Scientist: How does a binder hold a surface where greasy methionine, leucine and aromatic side chains lie among charged and polar groups? That is the problem at this site on an M67 family metallopeptidase from Cytobacillus.

The target sequence is MNEIIKHCREDLPYEACGLLSGQHGRNEMMWKIRSTEKSPTSFAMDMKQVSAALSGMKKLSQTMTGMYHSHPSAPPLPSRDDIMNFHYPAAAYFIISFANRKTSVKCFKIIDHKAFQVKFEVIR

The starting minibinder is MVQEYIDLLNNPDGPLTFEQLAAVQVAAAELYDNDGAGVSEEDLEELLRLAKIKAKKYRDRRDRKAARILEFAIVLIEATIESKRQ

Modelled complex:
């Protein structure tokens, strides 16, 4: 989790994004993905880096367990565009918000074009 | 079945709905997670070919959202094909 927040802070004032992988439903590795949009309100993943991450996950015998992106000024809630653009039922979707000078993180599952907030545990 | 997604992408009529685009991405995710179990390389390659054609059409129409949904599905399918060959 700390590495994810560090990445998102480094990219301020722009939205940052990345992928998570692991085994047995645990998030064990972070894959930083460059956003091809430099925007405080949107992001777009660099598909060359996504392709490399997906190949890397297979070499490590891991699965994709999550995706994250940041909201520099918006709350930690998925927008309509967020819900429409990512459909990986097995993966958790993390939003890191820096709104109101606070770091907050929420986790969601996107099922049938609807987002449901879920609990997550930070494992050391 | 992969054939239903091949048929869906092979449809020349109009744009796909977001529900249909999401279904293609979900199918690609499932294929990636199970290394294409039960699906031939020929069917995977056909699905990939059709997805690339459709994504190009969306990029040409400047429909960035639809194109990006398919682009993610494309890299999932490509990684699946690579995994099956190893």
């Amino acid at each position: 989790m700390n590495e994810i927040i560090k990445h998102c802070r480094e990219d301020l004032p722009y939205e940052a994004c990345g992928l998570l992988s692991g085994q047995h439903g645990r998030n064990e590795m972070m894959w930083k993905i460059r956003s091809t949009e430099k925007s405080p309100t949107s992001f777009a993943m660099d598909m060359k880096q996504v392709s490399a991450a997906l190949s890397g996950m297979k070499k490590l015998s891991q699965t994709m367990t999550g995706m994250y992106h940041s909201h520099p000024s918006a709350p930690p809630l998925p927008s309509r565009d967020d819900i429409m653009n990512f459909h990986y039922p097995a993966a958790a979707y993390f939003i890191i918000s820096f709104a109101n000078r606070k770091t907050s993180v929420k986790c969601f599952k996107i099922i049938d074009h609807k987002a449901f907030q879920v609990k997550f545990e930070v494992i050391r | 079945m992969v054939q239903e997604y091949i048929d869906l992408l092979n449809n020349p009529d109009g744009p796909l709905t977001f529900e249909q685009l999401a279904a293609v991405q979900v199918a690609a995710a499932e294929l990636y997670d199970n290394d294409g179990a039960g699906v031939s390389e020929e069917d995977l390659e056909e699905l990939l070919r059709l997805a690339k054609i459709k994504a190009k059409k969306y990029r040409d129409r400047r429909d960035r959202k639809a194109a990006r949904i398919l682009e993610f599905a494309i890299v999932l399918i490509e990684a699946t094909i690579e995994s099956k060959r190893q």

Colleague: It has to cover the nonpolar parts without stranding polar groups away from water. Initially it does so mainly with its second and fourth helices. All structures and binding effects here are a model's predictions, not measurements.

Scientist: What's the binding outcome of the binder replacements T17S, F18D, R68Y and I77L?

Colleague: A predicted improvement, so this becomes the parent sequence. Arg68 only rests against target Ala44, whereas Tyr68 also reaches Met47 and Asn85 and hydrogen-bonds to the Met45 backbone. A ring tipped with a hydroxyl plausibly suits this mixed patch, though the replacement isn't tested alone. Binder Asp18 meets target Met84 as Phe18 did, and positions 17 and 77 make no lasting contact.

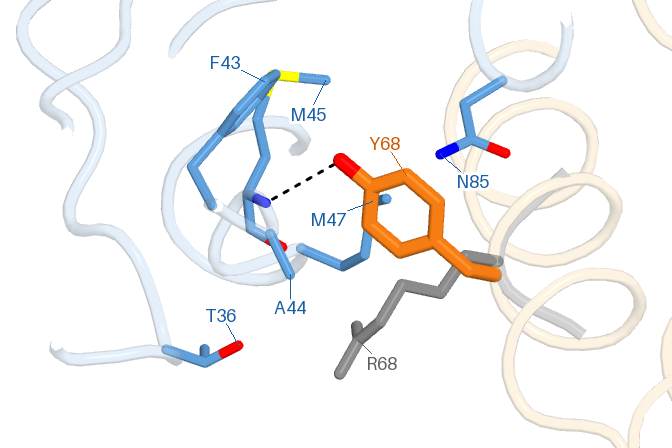
R68Y beside target Ala44, Met45, Met47 and Asn85, with the old side chain gray, the new one orange and target residues blue. These views use one predicted model apiece and draw its polar contacts as dashes; the discussion ignores those that don't recur across predictions.

Scientist: Is the mutant with V75Y and L76S a weaker or stronger partner?

Colleague: Far weaker, by prediction, and the parent sequence stands. Val75 normally lies against target Met47, Ser51 and Leu54, and Leu76 against Leu54 and Tyr88. The mutant has no reliable bound arrangement to inspect. Tyrosine may be too bulky here, or serine too small and polar.

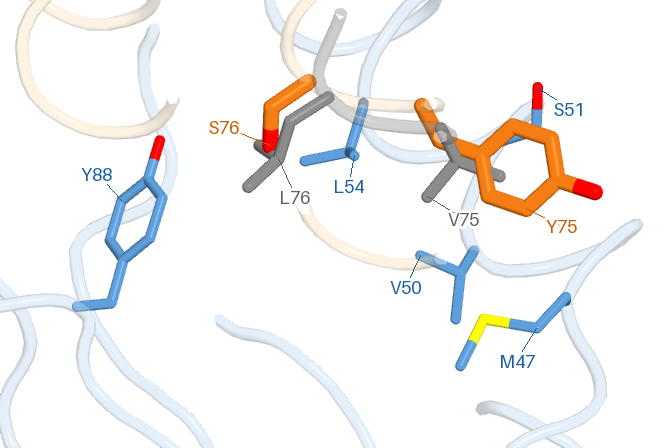
V75Y and L76S with target Met47, Val50, Ser51, Leu54 and Tyr88.

Scientist: With D60E, K65R, I69T and V75P, would the binder lose grip?

Colleague: Yes, its modelled grip loosens, so none is kept. Arg65 forms a salt bridge with target Asp81, which Lys65 only grazes, but Thr69 gives up isoleucine's packing on target Asn85. Pro75 trades target Met47 for Val50 and, lacking a backbone NH, may disturb the fourth helix. Position 60 stays off the interface.

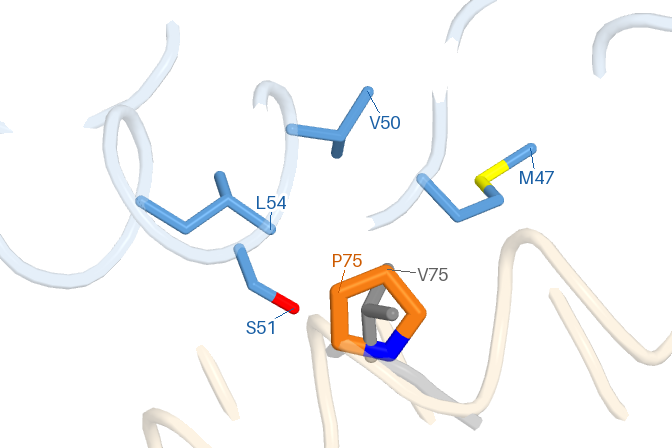
V75P with target Met47, Val50, Ser51 and Leu54.

Scientist: What comes of G14A, Y32F, K65R and S83V?

Colleague: A computed improvement, and all are carried forward. Phe32 loses tyrosine's hydrogen bond to the target Leu54 backbone, but keeps its contacts with Leu54 and Lys58 and adds Met57. The hydroxyl therefore looks dispensable. Val83 lies against target Lys58 as serine did, Arg65 only brushes the target, and Ala14 is clear of it.

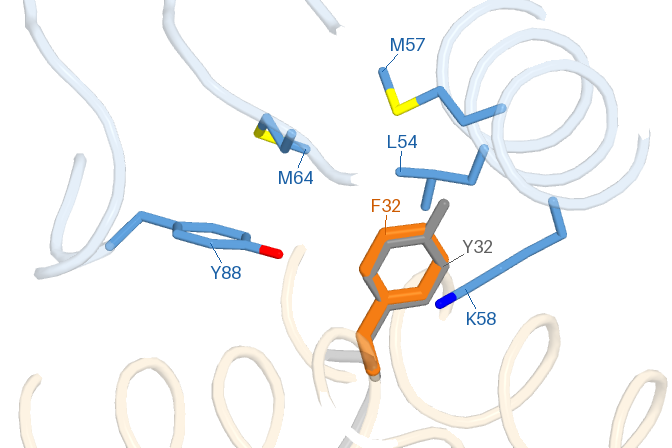
Y32F with target Leu54, Met57, Lys58, Met64 and Tyr88.

Scientist: Do A22Q, A29M and F32L make a weaker or stronger partner?

Colleague: Much weaker, the prediction suggests, so the parent sequence stays. Gln22 adds hydrogen bonds to target Met84 and His113, and Met29 reaches beyond Tyr88 to Met64 and Phe86. However, Leu32 loses target Met57, and binder Val26 and Asp33 stop packing on target Pro89 and Tyr88. Enlarging the alanines may unseat the second helix.

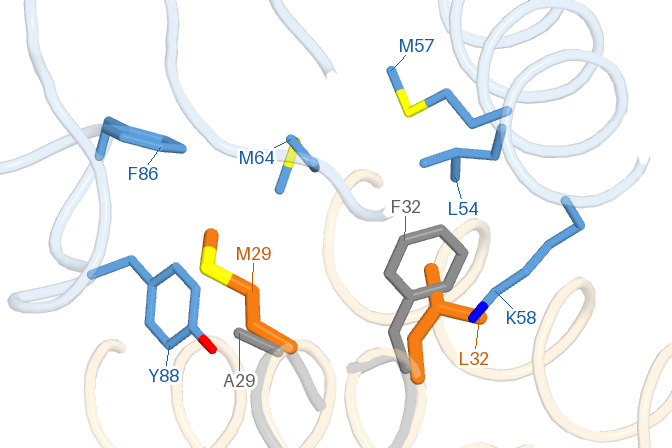
F32L and A29M with target Leu54, Met57, Lys58, Met64, Phe86 and Tyr88.

Scientist: Would A29I with A79K loosen the grip?

Colleague: Yes, greatly in the model, and both are dropped. Ile29 still meets target Tyr88, and Lys79 keeps alanine's contact with Leu54 while hydrogen-bonding to Ser55. Yet binder Asp33 and Phe72 no longer pack on Tyr88, and Val26 again leaves target Pro89. I suspect crowding at position 29, though lysine may share the blame.

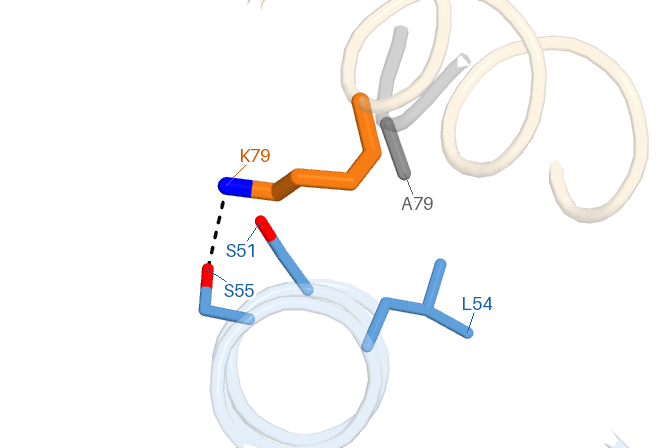
A79K with target Ser51, Leu54 and Ser55.

Scientist: What's the outcome of A27E and D60E?

Colleague: A predicted improvement, giving a new parent sequence. Neither position holds the target before or after, so contacts don't explain it. Glutamate favors helices more than aspartate does, which might help at position 60.

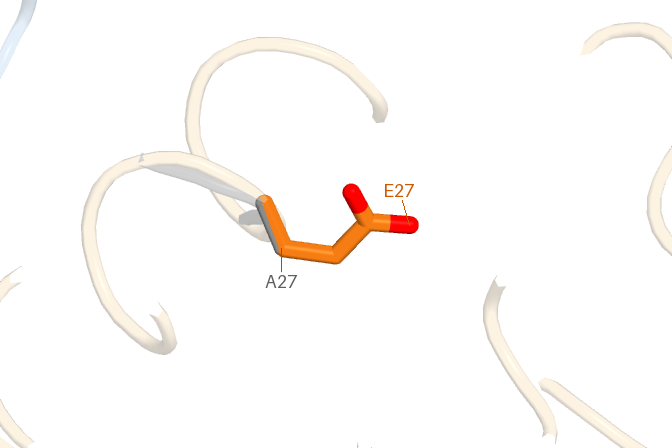
A27E, with no target residue near enough to draw.

Scientist: Is the mutant with V26R and A79V weaker or stronger?

Colleague: Apparently neither, as modelled, so it isn't adopted. Arg26 retains valine's contact with target Pro89 but loses His87. Val79 sits on target Leu54 as alanine does, while binder Val75 shifts from Leu54 to Val50.

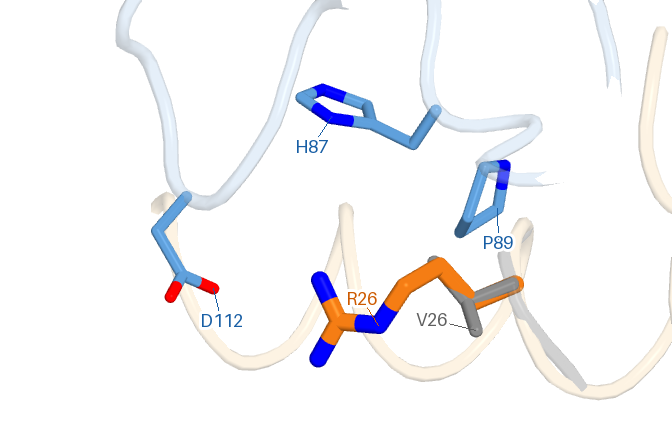
V26R with target His87, Pro89 and Asp112.

Scientist: Would N11D, D35N and A79V cost it any grip?

Colleague: No, the expected grip stays about the same, and the parent sequence is unchanged. Asn35 turns aspartate's salt bridge with target Lys58 into a hydrogen bond, suggesting that the charge isn't essential. Val79 again meets target Leu54, and position 11 has no steady partner.

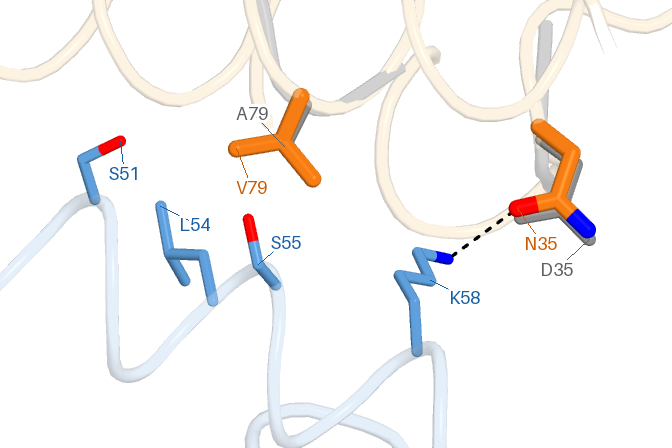
A79V and D35N with target Ser51, Leu54, Ser55 and Lys58.

Scientist: What about E19K, D35E, E71V and E82R?

Colleague: No meaningful predicted shift, so none is retained. Glu35 preserves the bridge to target Lys58, and Lys19 only skims the target, like glutamate. Val71 packs on target Met47 and Arg82 hydrogen-bonds to Ser51 and Ser55, where the glutamates made glancing contact. Such additions may gain little because water competes for exposed polar groups.

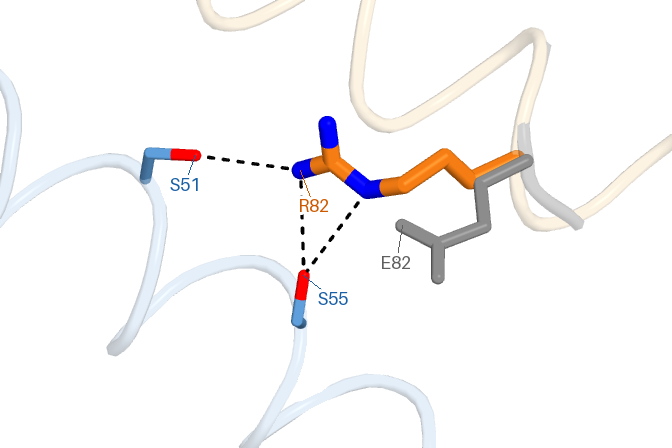
E82R with target Ser51 and Ser55.

Scientist: Do M1S, I74V and A79V give a weaker or stronger partner?

Colleague: Stronger, it appears from the prediction, and this becomes the parent sequence. Positions 1 and 74 are off the interface, and Val79 keeps alanine's contact with target Leu54. Binder Ile69 gains target His87, while Val75 exchanges Leu54 for Val50 and Phe32 loses Met57. A79V also appears in the neutral mutants, so the cause is unclear.

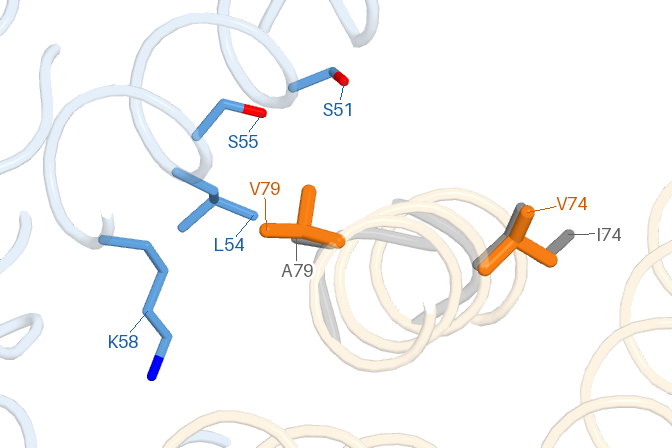
A79V and I74V with target Ser51, Leu54, Ser55 and Lys58.

Scientist: Would the binder lose grip with E19D and I69D?

Colleague: Yes, its computed grip loosens sharply, and both are discarded. Position 19 just grazes target His113 either way. Ile69 packs on target Asn85 and His87, whereas Asp69 scarcely reaches the surface, and binder Gln25 loses its hydrogen bond to the His87 backbone. A short, charged side chain probably can't replace that nonpolar packing.

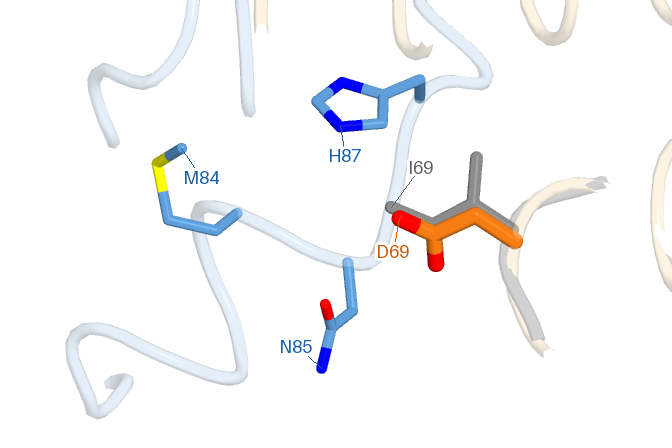
I69D with target Met84, Asn85 and His87.

Scientist: What's the binding outcome of E19R, I69K, F72W and L76I?

Colleague: A predicted reduction, so the parent sequence remains. Arg19 gains a salt bridge with target Asp112, and Lys69 hydrogen-bonds to the Met84 backbone but leaves His87. Phe72 nestles among target Met45, Met47, Val50, Met64 and Phe86; tryptophan swaps Met45 for Met67. Ile76 keeps target Tyr88 but loses Leu54. The new polar bonds seemingly don't repay the altered packing.

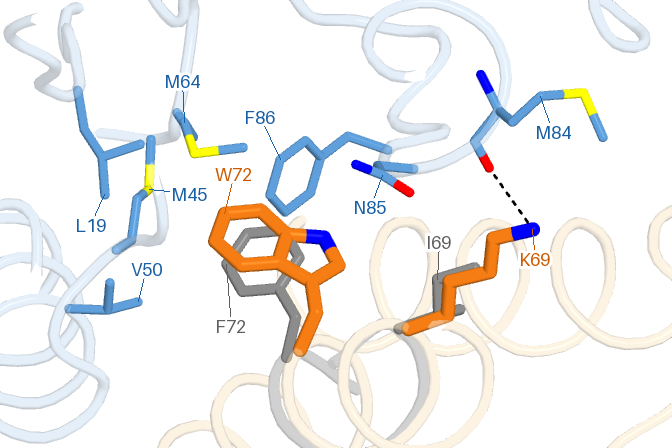
F72W and I69K with target Met45, Val50, Met64, Met84, Asn85 and Phe86.

Scientist: Is the mutant with A22H, F72I and V79E weaker or stronger?

Colleague: Far weaker in the model, and it is set aside. Of phenylalanine's partners on the target, Ile72 retains only Met47, probably leaving the hydrophobic pocket underfilled. His22 adds hydrogen bonds to target Met84 and His113, and Glu79 to Ser51, but binder Gln25 stops packing on target His87.

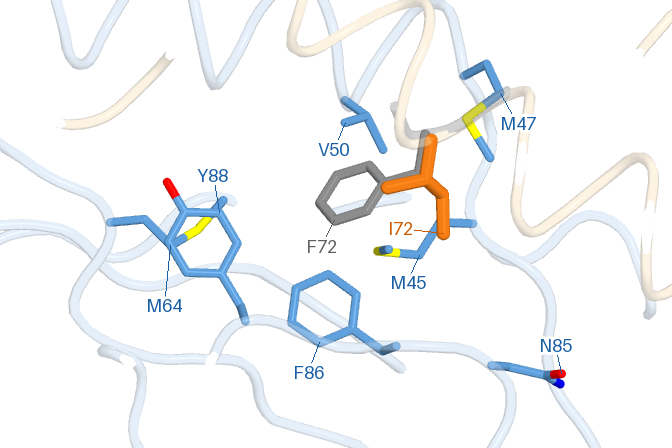
F72I with target Met45, Met47, Val50, Met64, Phe86 and Tyr88.

Scientist: Would F32Q, R65Q and L76F loosen its hold?

Colleague: Yes, considerably by prediction, so none is kept. Gln32 retains the backbone hydrogen bond to target Lys58 but loses the ring's packing on Leu54 and Lys58. In the current parent sequence Arg65 bridges to target Asp81 and rests on Met84; Gln65 offers only hydrogen bonds. Phe76 trades target Tyr88 for Met64, and binder Asp33 loses Tyr88 too. Any of these could matter.

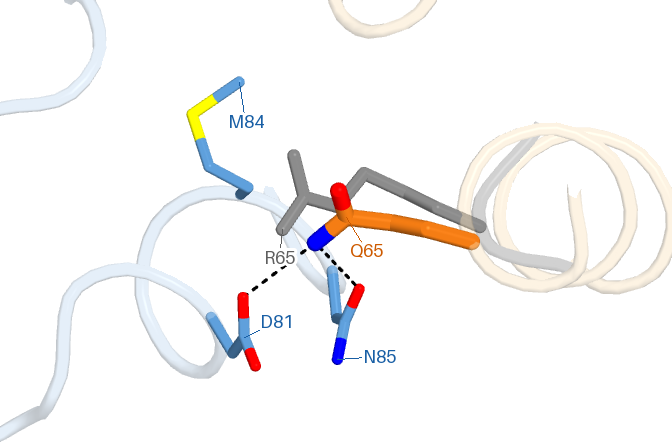
R65Q with target Asp81, Met84 and Asn85.

Scientist: And the outcome of A22L, F32Y, Y68N and V79A?

Colleague: A large predicted reduction, leaving the parent sequence in place. Asn68 loses all of tyrosine's steady contacts, and Leu22 merely brushes target His87, where alanine packs. Tyr32 regains its hydrogen bond to the target Leu54 backbone, while Ala79 only grazes Leu54. Both occur in earlier parent sequences, so I suspect positions 68 and 22 more.

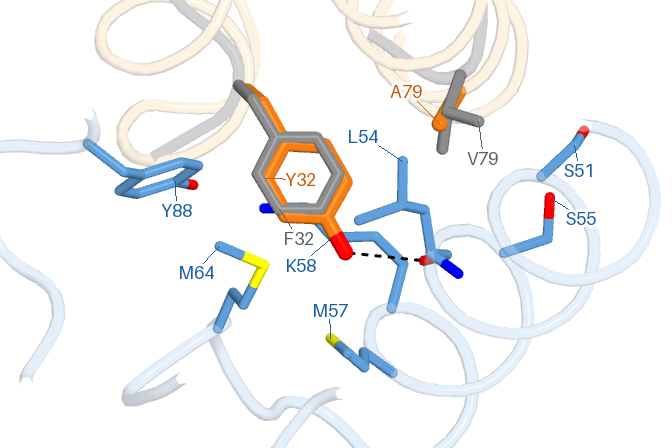
F32Y and V79A with target Ser51, Leu54, Ser55, Met57, Lys58, Met64 and Tyr88.

Scientist: Which design comes out best overall?

Colleague: The parent sequence formed by M1S, I74V and A79V. It is predicted to be far better than the start, with a confidently modelled interface.

Its sequence is SVQEYIDLLNNPDAPLSDEQLAAVQVEAAELFDNDGAGVSEEDLEELLRLAKIKAKKYRERRDRRAAYILEFAVVLLEVTIEVKRQ

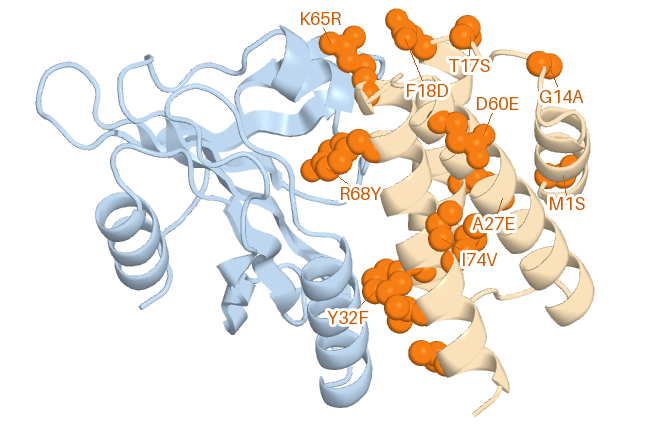
The final complex, with the target pale blue, the binder pale orange and side chains differing from the start as orange spheres.

Scientist: So what does this target want from a binder?

Colleague: Replacements come in groups, so the assignments are inferences, but the predictions favor a nonpolar, aromatic face on the fourth helix. Binder Phe72 fills the pocket around target Met45, Val50, Met64 and Phe86, and Tyr68 combines packing with a bond to the Met45 backbone. Binder Ile69, Val75, Leu76 and Val79 supply moderately sized aliphatic side chains along the stretch from target His87 and Tyr88 to Val50 and Leu54.

On the second helix, they favor small residues at 22 and 29, facing target His87 and Tyr88, and an aromatic ring at 32 against Leu54 and Lys58. Binder Gln25 and Asp33 hydrogen-bond to target His87 and Tyr88, and Arg65 pairs with Asp81, while position 35 accepts an acid or amide opposite Lys58.

They discourage enlarging 22 or 29, making 69 polar, resizing 72, shortening 68, or putting proline or a bulky ring at 75. Extra hydrogen bonds and salt bridges aren't predicted to make up for lost packing.